# Designing an antibody against a DUF967 domain protein

The target is a DUF967 domain protein from the Agaricineae fungi. Its binding site is mostly helical, with a nonpolar patch bordered by charged side chains.

Target sequence: MSAFPPIEVLAKEPQTLVFQSFTADSAWILGGILRQLSLEHPQPVAIRITHANGQVLFSTYTRPGTNPDSESWIARKTASVFRWGTSTLHLGQKLREKGHKGDRLSETMVIDDSKYACHGGGFPIKVQGVEGVVAVAVISGLAQTEDHAIVVEGIKKYLREVEKREI

Starting antibody Fv: VH: QVQLQQSGAELMKPGASVKISCKATGYPFKNSITEWVKQRPGHGLEWIGEINHLKDKTHYNEKFKGKATFTADKSSNTAYMQLSSLTSEDSAVYYCARTDLTTVPGMGYWGQGTSVTVSS VL: DIKMTQSPSSMYASLGERVTITCKASQDVYKDLNWFQQKPGKSPKTLIYRASRLKDGVPSRFSGSGSGQDYSLTISSLEYEDMGIYYCLQYYTLPLTFGSGTKLEIK

Structure prediction before any mutation:
Amino acid sequence: MSAFPPIEVLAKEPQTLVFQSFTADSAWILGGILRQLSLEHPQPVAIRITHANGQVLFSTYTRPGTNPDSESWIARKTASVFRWGTSTLHLGQKLREKGHKGDRLSETMVIDDSKYACHGGGFPIKVQGVEGVVAVAVISGLAQTEDHAIVVEGIKKYLREVEKREI
Amino acid sequence: QVQLQQSGAELMKPGASVKISCKATGYPFKNSITEWVKQRPGHGLEWIGEINHLKDKTHYNEKFKGKATFTADKSSNTAYMQLSSLTSEDSAVYYCARTDLTTVPGMGYWGQGTSVTVSS
Amino acid sequence: DIKMTQSPSSMYASLGERVTITCKASQDVYKDLNWFQQKPGKSPKTLIYRASRLKDGVPSRFSGSGSGQDYSLTISSLEYEDMGIYYCLQYYTLPLTFGSGTKLEIK
């Protein structure tokens, strides 16, 4: 069983993994990178990139054998990232650090758990000089630590290869 | 299917400049990178640099700064490399290769090569 | 710069033999490693990408493995057409760097 990343690492990731710009072309490239990384796993993986205005900029399932529950996970992870501005794994780890199970935000909040998630795989796309979350990338279908690792690795690869950042 | 067609062999005098073309056919890909590679006879492969067609940005191996210059014409899907101040050390086969991060990254497709011979 | 150390520099092998070629990076390249085959007088051909992904059209007798700094290319049963020089490439960070190559000759 993979250990959860330290909370301080999770807190810093959205602040360090910041894009210089993010367009529909950026989403196509990032989505393709995420797909390539996800295909290293035999399980089907859902991938979605959603703009703050609600436009779906990228969406795919990597293999046959998914079901509609994937859409619920995607929607809930997306909503959480837009609302709290951090990764969904970070949200779950904040609960665990306080001694909670870390499976539902209602463990500490008055909130509708059917609309939000704190399972890893959701990550904010932030752009230099732009306030707020511009888009959300979601990986869903593996263990939550693996979903998170894929989305972070994919963003790092995009930033290194396309933006030539040292990350 | 993507194919890369390079310009023909060049016989050059020392001190001259040469411009090698690399035309992509099949699909025009604004979201790709053209890599340039040098291979001297009996030697391995050496990365010269690249041009990112999405960002219109170039990056050069330090060894080739001042020697190689990259340009592109997106309307014709053609990338170019110019080699300046040619010497016998520049005699080699030069390849273009394509990196597409969404399909086959890391020089997934290669041109046929362009032989440049610099004679005294 | 990441140095790619490729072994062996050359080798002889018999038809049907299992062949393994290795490539060691001077630092972690996070599976951003490809394998190429170059036959005499031809341009390089991409065989494996992302350390282990077989490119479409490449025979299934080729496989790649590894992570971190250590990678290998395996030919499960050598055929005549496999003769040539094999190169690895890291594309994790600039400058992109190749291994020095492995010349594979068939008896």

Numbering runs sequentially along each chain. The target's patch includes W28, I29, I33, L37 and V162, with D25, E40, K157, R160, E161 and K164 around it. All structures and binding outcomes here come from computation, not experiment. Each variant is built on the working design, the best one so far.

## 1. Light-chain K55Q

Q: Light-chain K55 has no steady target contact. What does K55Q do?

A: The mutation is predicted to be harmless, but is not kept. Glutamine makes no steady contact either.

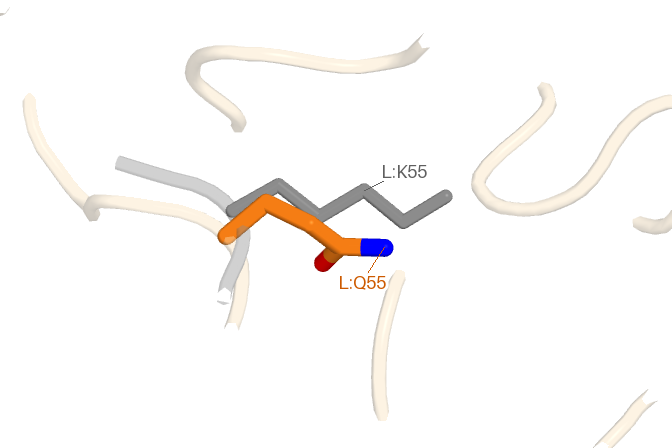
Light-chain K55Q, with no target residue near enough to draw; close-ups show old side chains gray, new ones orange and target residues blue. Each close-up shows one of several predicted models, with close polar atoms joined by dashes; the description keeps to bonds found in a majority of the models.

## 2. Heavy-chain L54R, light-chain R50K and R53G

Q: Heavy-chain L54 rests against target D25 and I29. Light-chain R50 forms salt bridges with target E40 and E153, while light-chain R53 hydrogen-bonds to target Q36. What if they become arginine, lysine and glycine, respectively?

A: The variant is predicted to bind far more weakly and is dropped. It has no reliable modelled placement, and no single mutation can be blamed.

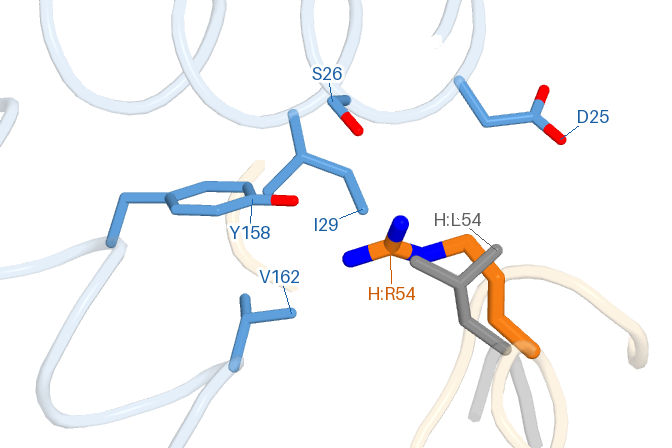
Heavy-chain L54R, overlaid on the earlier pose, near target D25 and I29.

## 3. Heavy-chain N31R, light-chain D32A

Q: Heavy-chain N31 touches target I29, and light-chain D32 pairs with target K157. How do arginine and alanine fare in their places?

A: Predicted binding is much worse, so neither stays. The pose is uncertain, but adding charge beside the patch or removing a salt bridge could be costly.

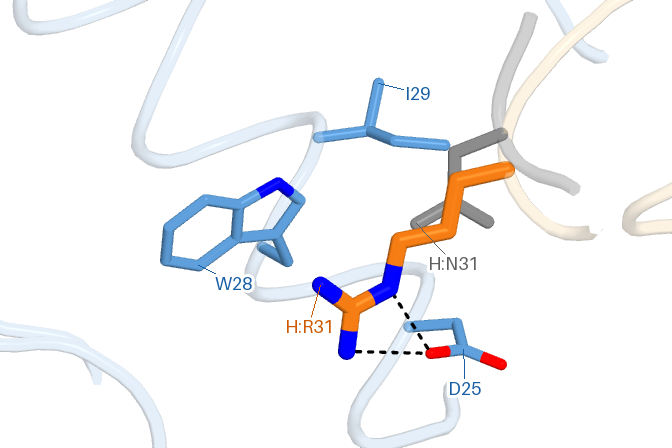
Heavy-chain N31R near target D25, W28 and I29.

## 4. Heavy-chain T103D, light-chain Y91G and Y92L

Q: Heavy-chain T103 grazes target Q36, light-chain Y91 grazes target E161, and light-chain Y92 leans on target R160. What follows from these three mutations?

A: This is a far poorer predicted binder, with no dependable pose, and it is discarded. Losing the aromatic rings might undermine the light-chain loop, though the added charge could also matter.

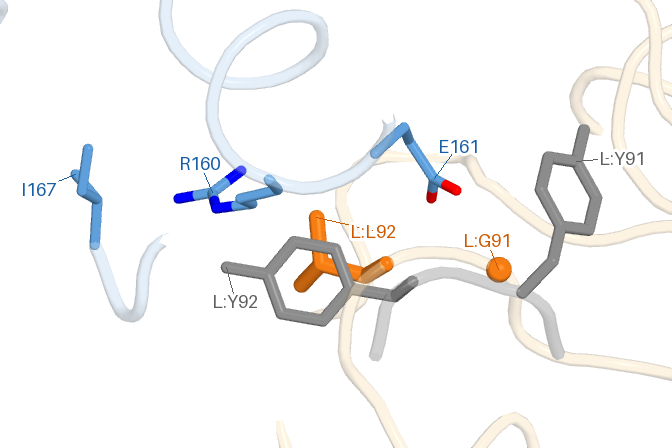
Light-chain Y92L and Y91G near target R160 and E161.

## 5. Heavy-chain L101P, light-chain Y49R

Q: Heavy-chain L101 sits against target I29, I33 and E161, while light-chain Y49, in the framework, brushes target Q36. What do proline and arginine change?

A: Predicted binding is about the same, and the working design stands. Proline covers target I29, I33 and V162. Arginine takes over the hydrogen bond to target Q36 from light-chain R53, suggesting an even exchange.

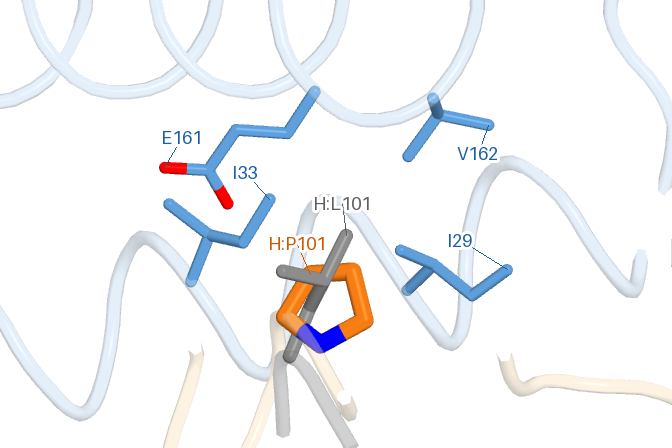
Heavy-chain L101P among target I29, I33, E161 and V162.

## 6. Light-chain Y92R, T93S and L96Y

Q: In CDR-L3, light-chain Y92 lies against target R160, light-chain T93 just reaches it, and light-chain L96 has no steady partner. What happens when all three change?

A: The variant is predicted to bind more tightly and becomes the working design. Arginine forms a salt bridge with target E153, despite nearby target K157 and R160. Tyrosine hydrogen-bonds to target E161, and serine makes no lasting contact. Either new bond may contribute.

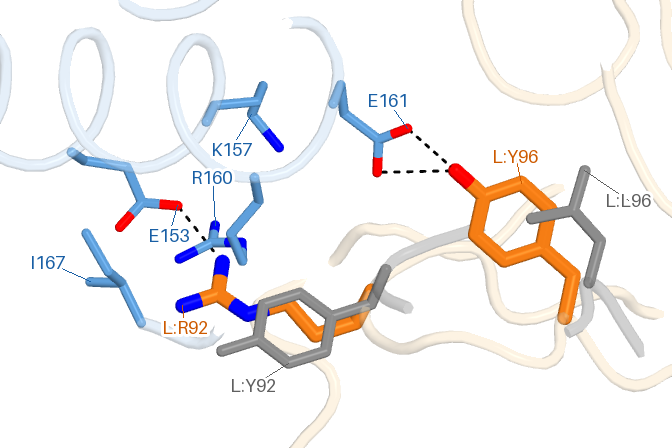
Light-chain Y92R and L96Y with target E153, K157, R160 and E161.

## 7. Heavy-chain L101K

Q: Heavy-chain L101, in CDR-H3, contacts target I29, I33 and E161. How does lysine fare there?

A: It is predicted to be very harmful, so leucine stays. No trustworthy pose emerges. Since proline was tolerated in variant 5, the likely problem is burying a charge against the target's isoleucines.

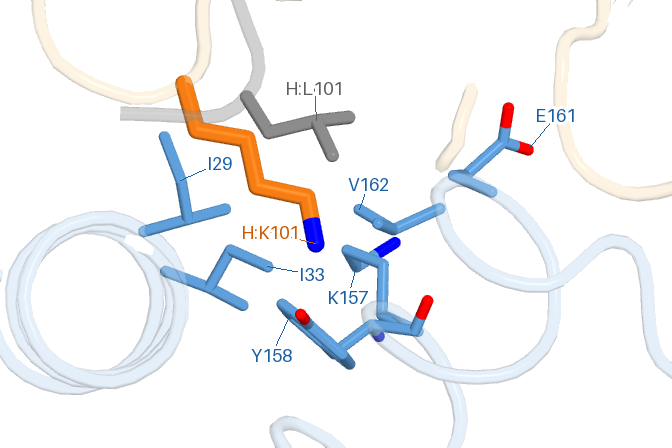
Heavy-chain L101K, overlaid on the earlier pose, near target I29, I33 and E161.

## 8. Heavy-chain K55Y

Q: Heavy-chain K55 hydrogen-bonds to target S21 and touches target V162. What does tyrosine do?

A: The variant is predicted to bind worse and is set aside. Tyrosine still touches target V162 but bonds to target Y158 instead, and light-chain Y96 loses its bond to target E161. The new contacts apparently do not repay those lost.

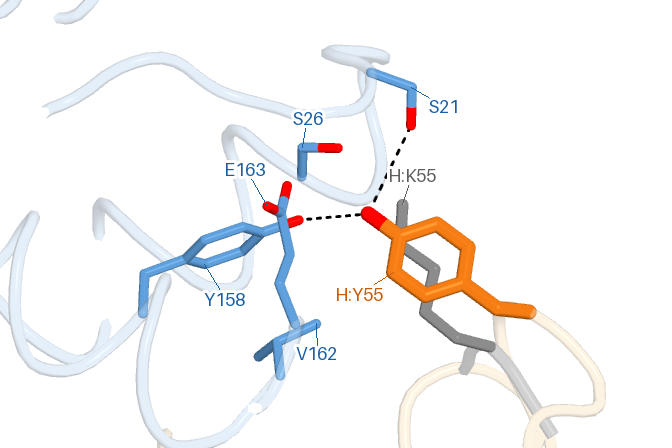
Heavy-chain K55Y near target S21, Y158 and V162.

## 9. Heavy-chain N52I and T103S

Q: Heavy-chain N52 hydrogen-bonds to the backbone of target E161, and heavy-chain T103 skims target Q36. What about isoleucine and serine?

A: This is a better predicted binder, and both mutations carry forward. Serine remains marginal, while isoleucine settles against target K164, which light-chain L94 and Y96 now also contact. Lysine's long carbon chain offers a packing surface, so enclosing it may explain the gain.

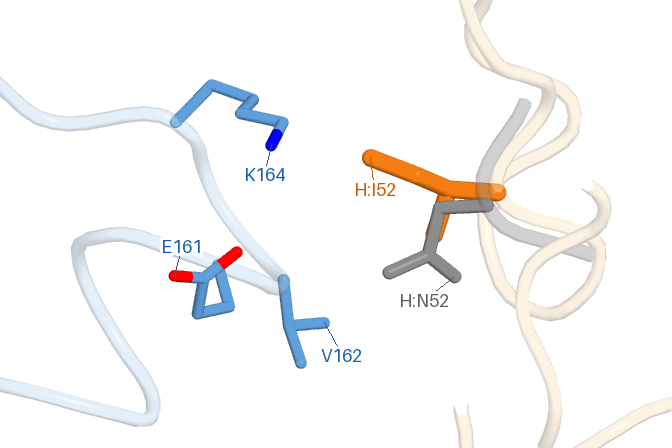
Heavy-chain N52I beside target E161, V162 and K164.

## 10. Heavy-chain H59G and T102L

Q: Heavy-chain H59 rests on target K164. Heavy-chain T102 meets target I29 and G32, with a backbone hydrogen bond to target Q36. How do glycine and leucine compare?

A: The pair is predicted to be harmful and is not kept. Leucine retains those contacts and adds target W28, but glycine lets go of target K164. Light-chain R53 and Y96 also lose hydrogen bonds, so the losses plausibly outweigh the extra packing.

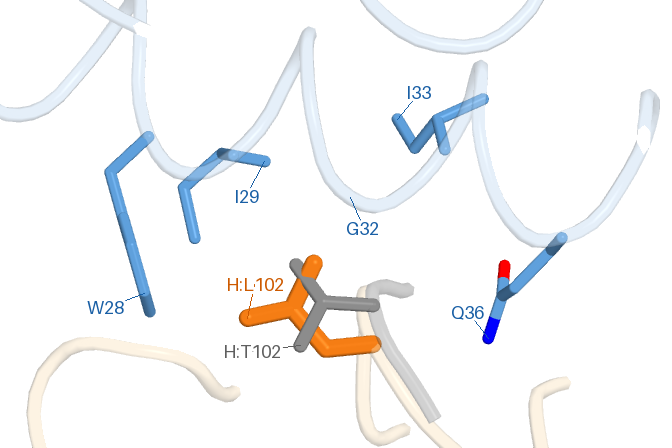
Heavy-chain T102L with target W28, I29, G32 and Q36.

## 11. Heavy-chain N31L and P105G

Q: Heavy-chain N31 touches target I29, while heavy-chain P105 has no steady partner. What do leucine and glycine bring?

A: The variant is predicted to bind better, and both join the working design. Leucine spans target W28 and I29. In CDR-H3, heavy-chain T102 gains a backbone-to-backbone bond with target I33 and heavy-chain V104 reaches target Q36 and L37, although heavy-chain L101 loses some packing. A better nonpolar match, a more flexible loop or both could be responsible.

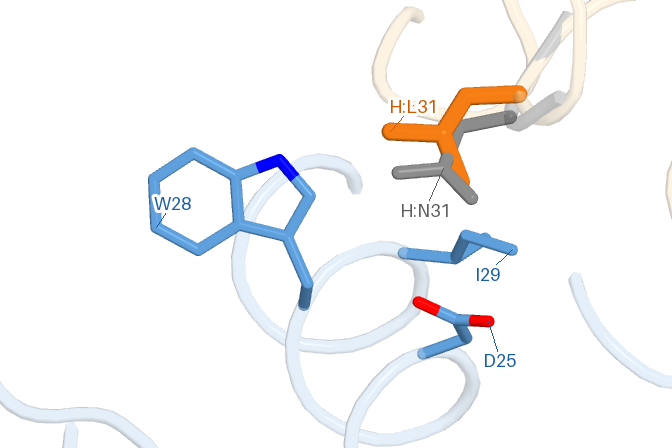
Heavy-chain N31L near target D25, W28 and I29.

## 12. Light-chain R50Y and L94I

Q: Light-chain R50 pairs with target E40, and light-chain L94 now only grazes target K164. What if they become tyrosine and isoleucine?

A: The mutations are predicted to be harmless, but are not adopted. Isoleucine makes no steady contact. Tyrosine lies against target L37, perhaps offsetting the lost salt bridge.

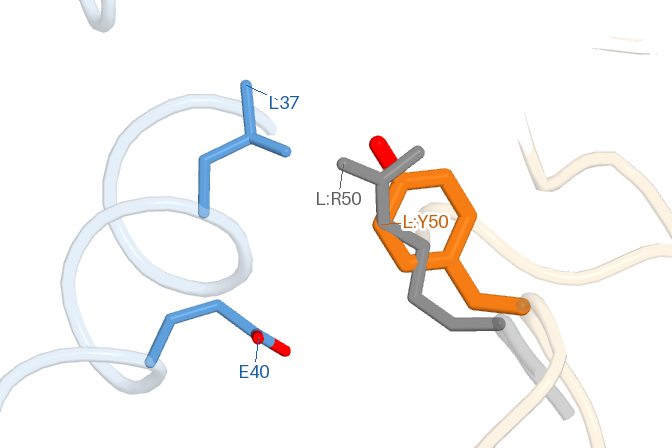
Light-chain R50Y near target L37 and E40.

## 13. Heavy-chain I33K

Q: Heavy-chain I33, in CDR-H1, scarcely reaches target E161 and K164. How does lysine fare here?

A: It is predicted to be helpful and is kept. It forms a salt bridge with target E161, which probably outweighs repulsion from target K164. Heavy-chain K57 also gains contacts with target E163 and K164.

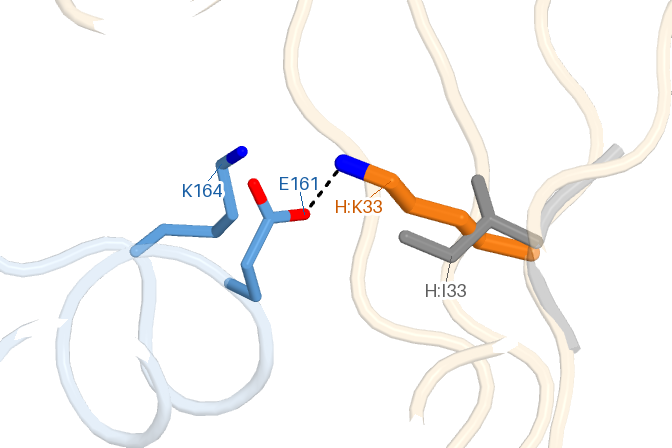
Heavy-chain I33K with target E161 and K164.

## 14. Heavy-chain K30T, light-chain R92K

Q: Heavy-chain K30 forms a salt bridge with target D25. Light-chain R92 forms another with target E153 and lies along target R160. What do threonine and lysine do in their places?

A: The variant is predicted to bind more weakly and is dropped. Threonine has no steady contact, and lysine only brushes target R160. Losing either salt bridge could account for the decline.

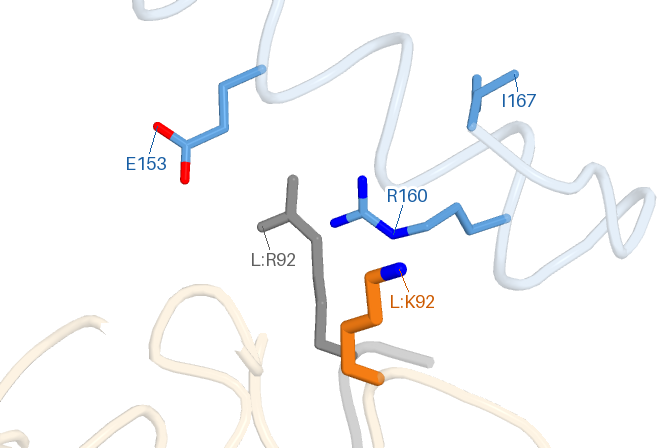
Light-chain R92K near target E153 and R160.

## 15. Heavy-chain G106A, light-chain K55Q

Q: Neither heavy-chain G106 nor light-chain K55 steadily contacts the target. What comes of alanine and glutamine together?

A: The variant is predicted to bind more tightly, and both stay. Neither new residue holds a target contact, and the mixed gains and losses elsewhere offer no clear explanation. Light-chain K55Q alone was neutral on an earlier background, which hints that alanine matters, possibly by steadying CDR-H3.

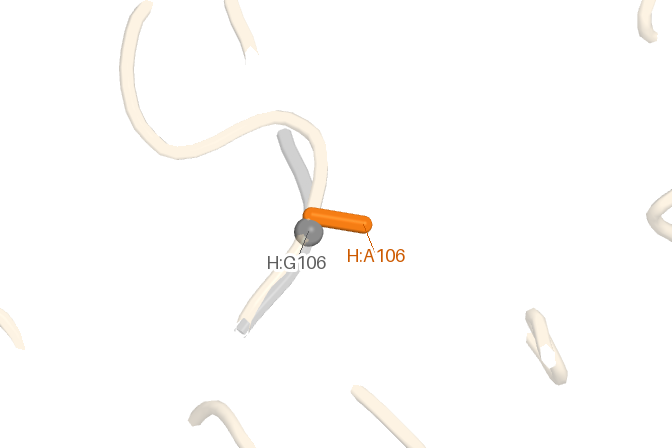
Heavy-chain G106A, with no target residue near enough to draw.

## What this target wants

Variant 15 is the best overall. It is predicted to bind far better than the starting antibody, and its interface is modelled with confidence.

Final sequence: VH: QVQLQQSGAELMKPGASVKISCKATGYPFKLSKTEWVKQRPGHGLEWIGEIIHLKDKTHYNEKFKGKATFTADKSSNTAYMQLSSLTSEDSAVYYCARTDLTSVGAMGYWGQGTSVTVSS VL: DIKMTQSPSSMYASLGERVTITCKASQDVYKDLNWFQQKPGKSPKTLIYRASRLQDGVPSRFSGSGSGQDYSLTISSLEYEDMGIYYCLQYRSLPYTFGSGTKLEIK

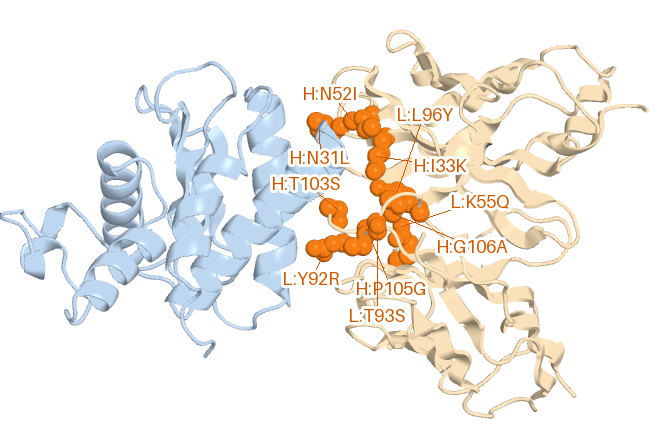
The final complex, with the target pale blue, the binder pale orange and side chains changed from the start as orange spheres.

The predictions favor uncharged, largely nonpolar side chains over the target's patch: heavy-chain L31, L54, L101 and T102 around target I29, and heavy-chain V104 against target L37. Around target K164, they favor packing from heavy-chain I52 and H59, an opposite charge from heavy-chain E50 and a hydrogen bond from light-chain Y96.

At the polar border, they favor heavy-chain lysines at 30, 33 and 55, facing target D25, E161 and S21 respectively. Arginine is favored at light-chain 92, though it ends up lying against target R160 without its earlier salt bridge. Light-chain R50 and R53 pair with target E40, and tyrosine appears tolerable in place of the former.

The clearest things to avoid are lysine at heavy-chain 101 and tyrosine at heavy-chain 55. Less certainly, because these mutations came in groups, the predictions disfavor arginine beside target I29 and trimming interface side chains to glycine or alanine.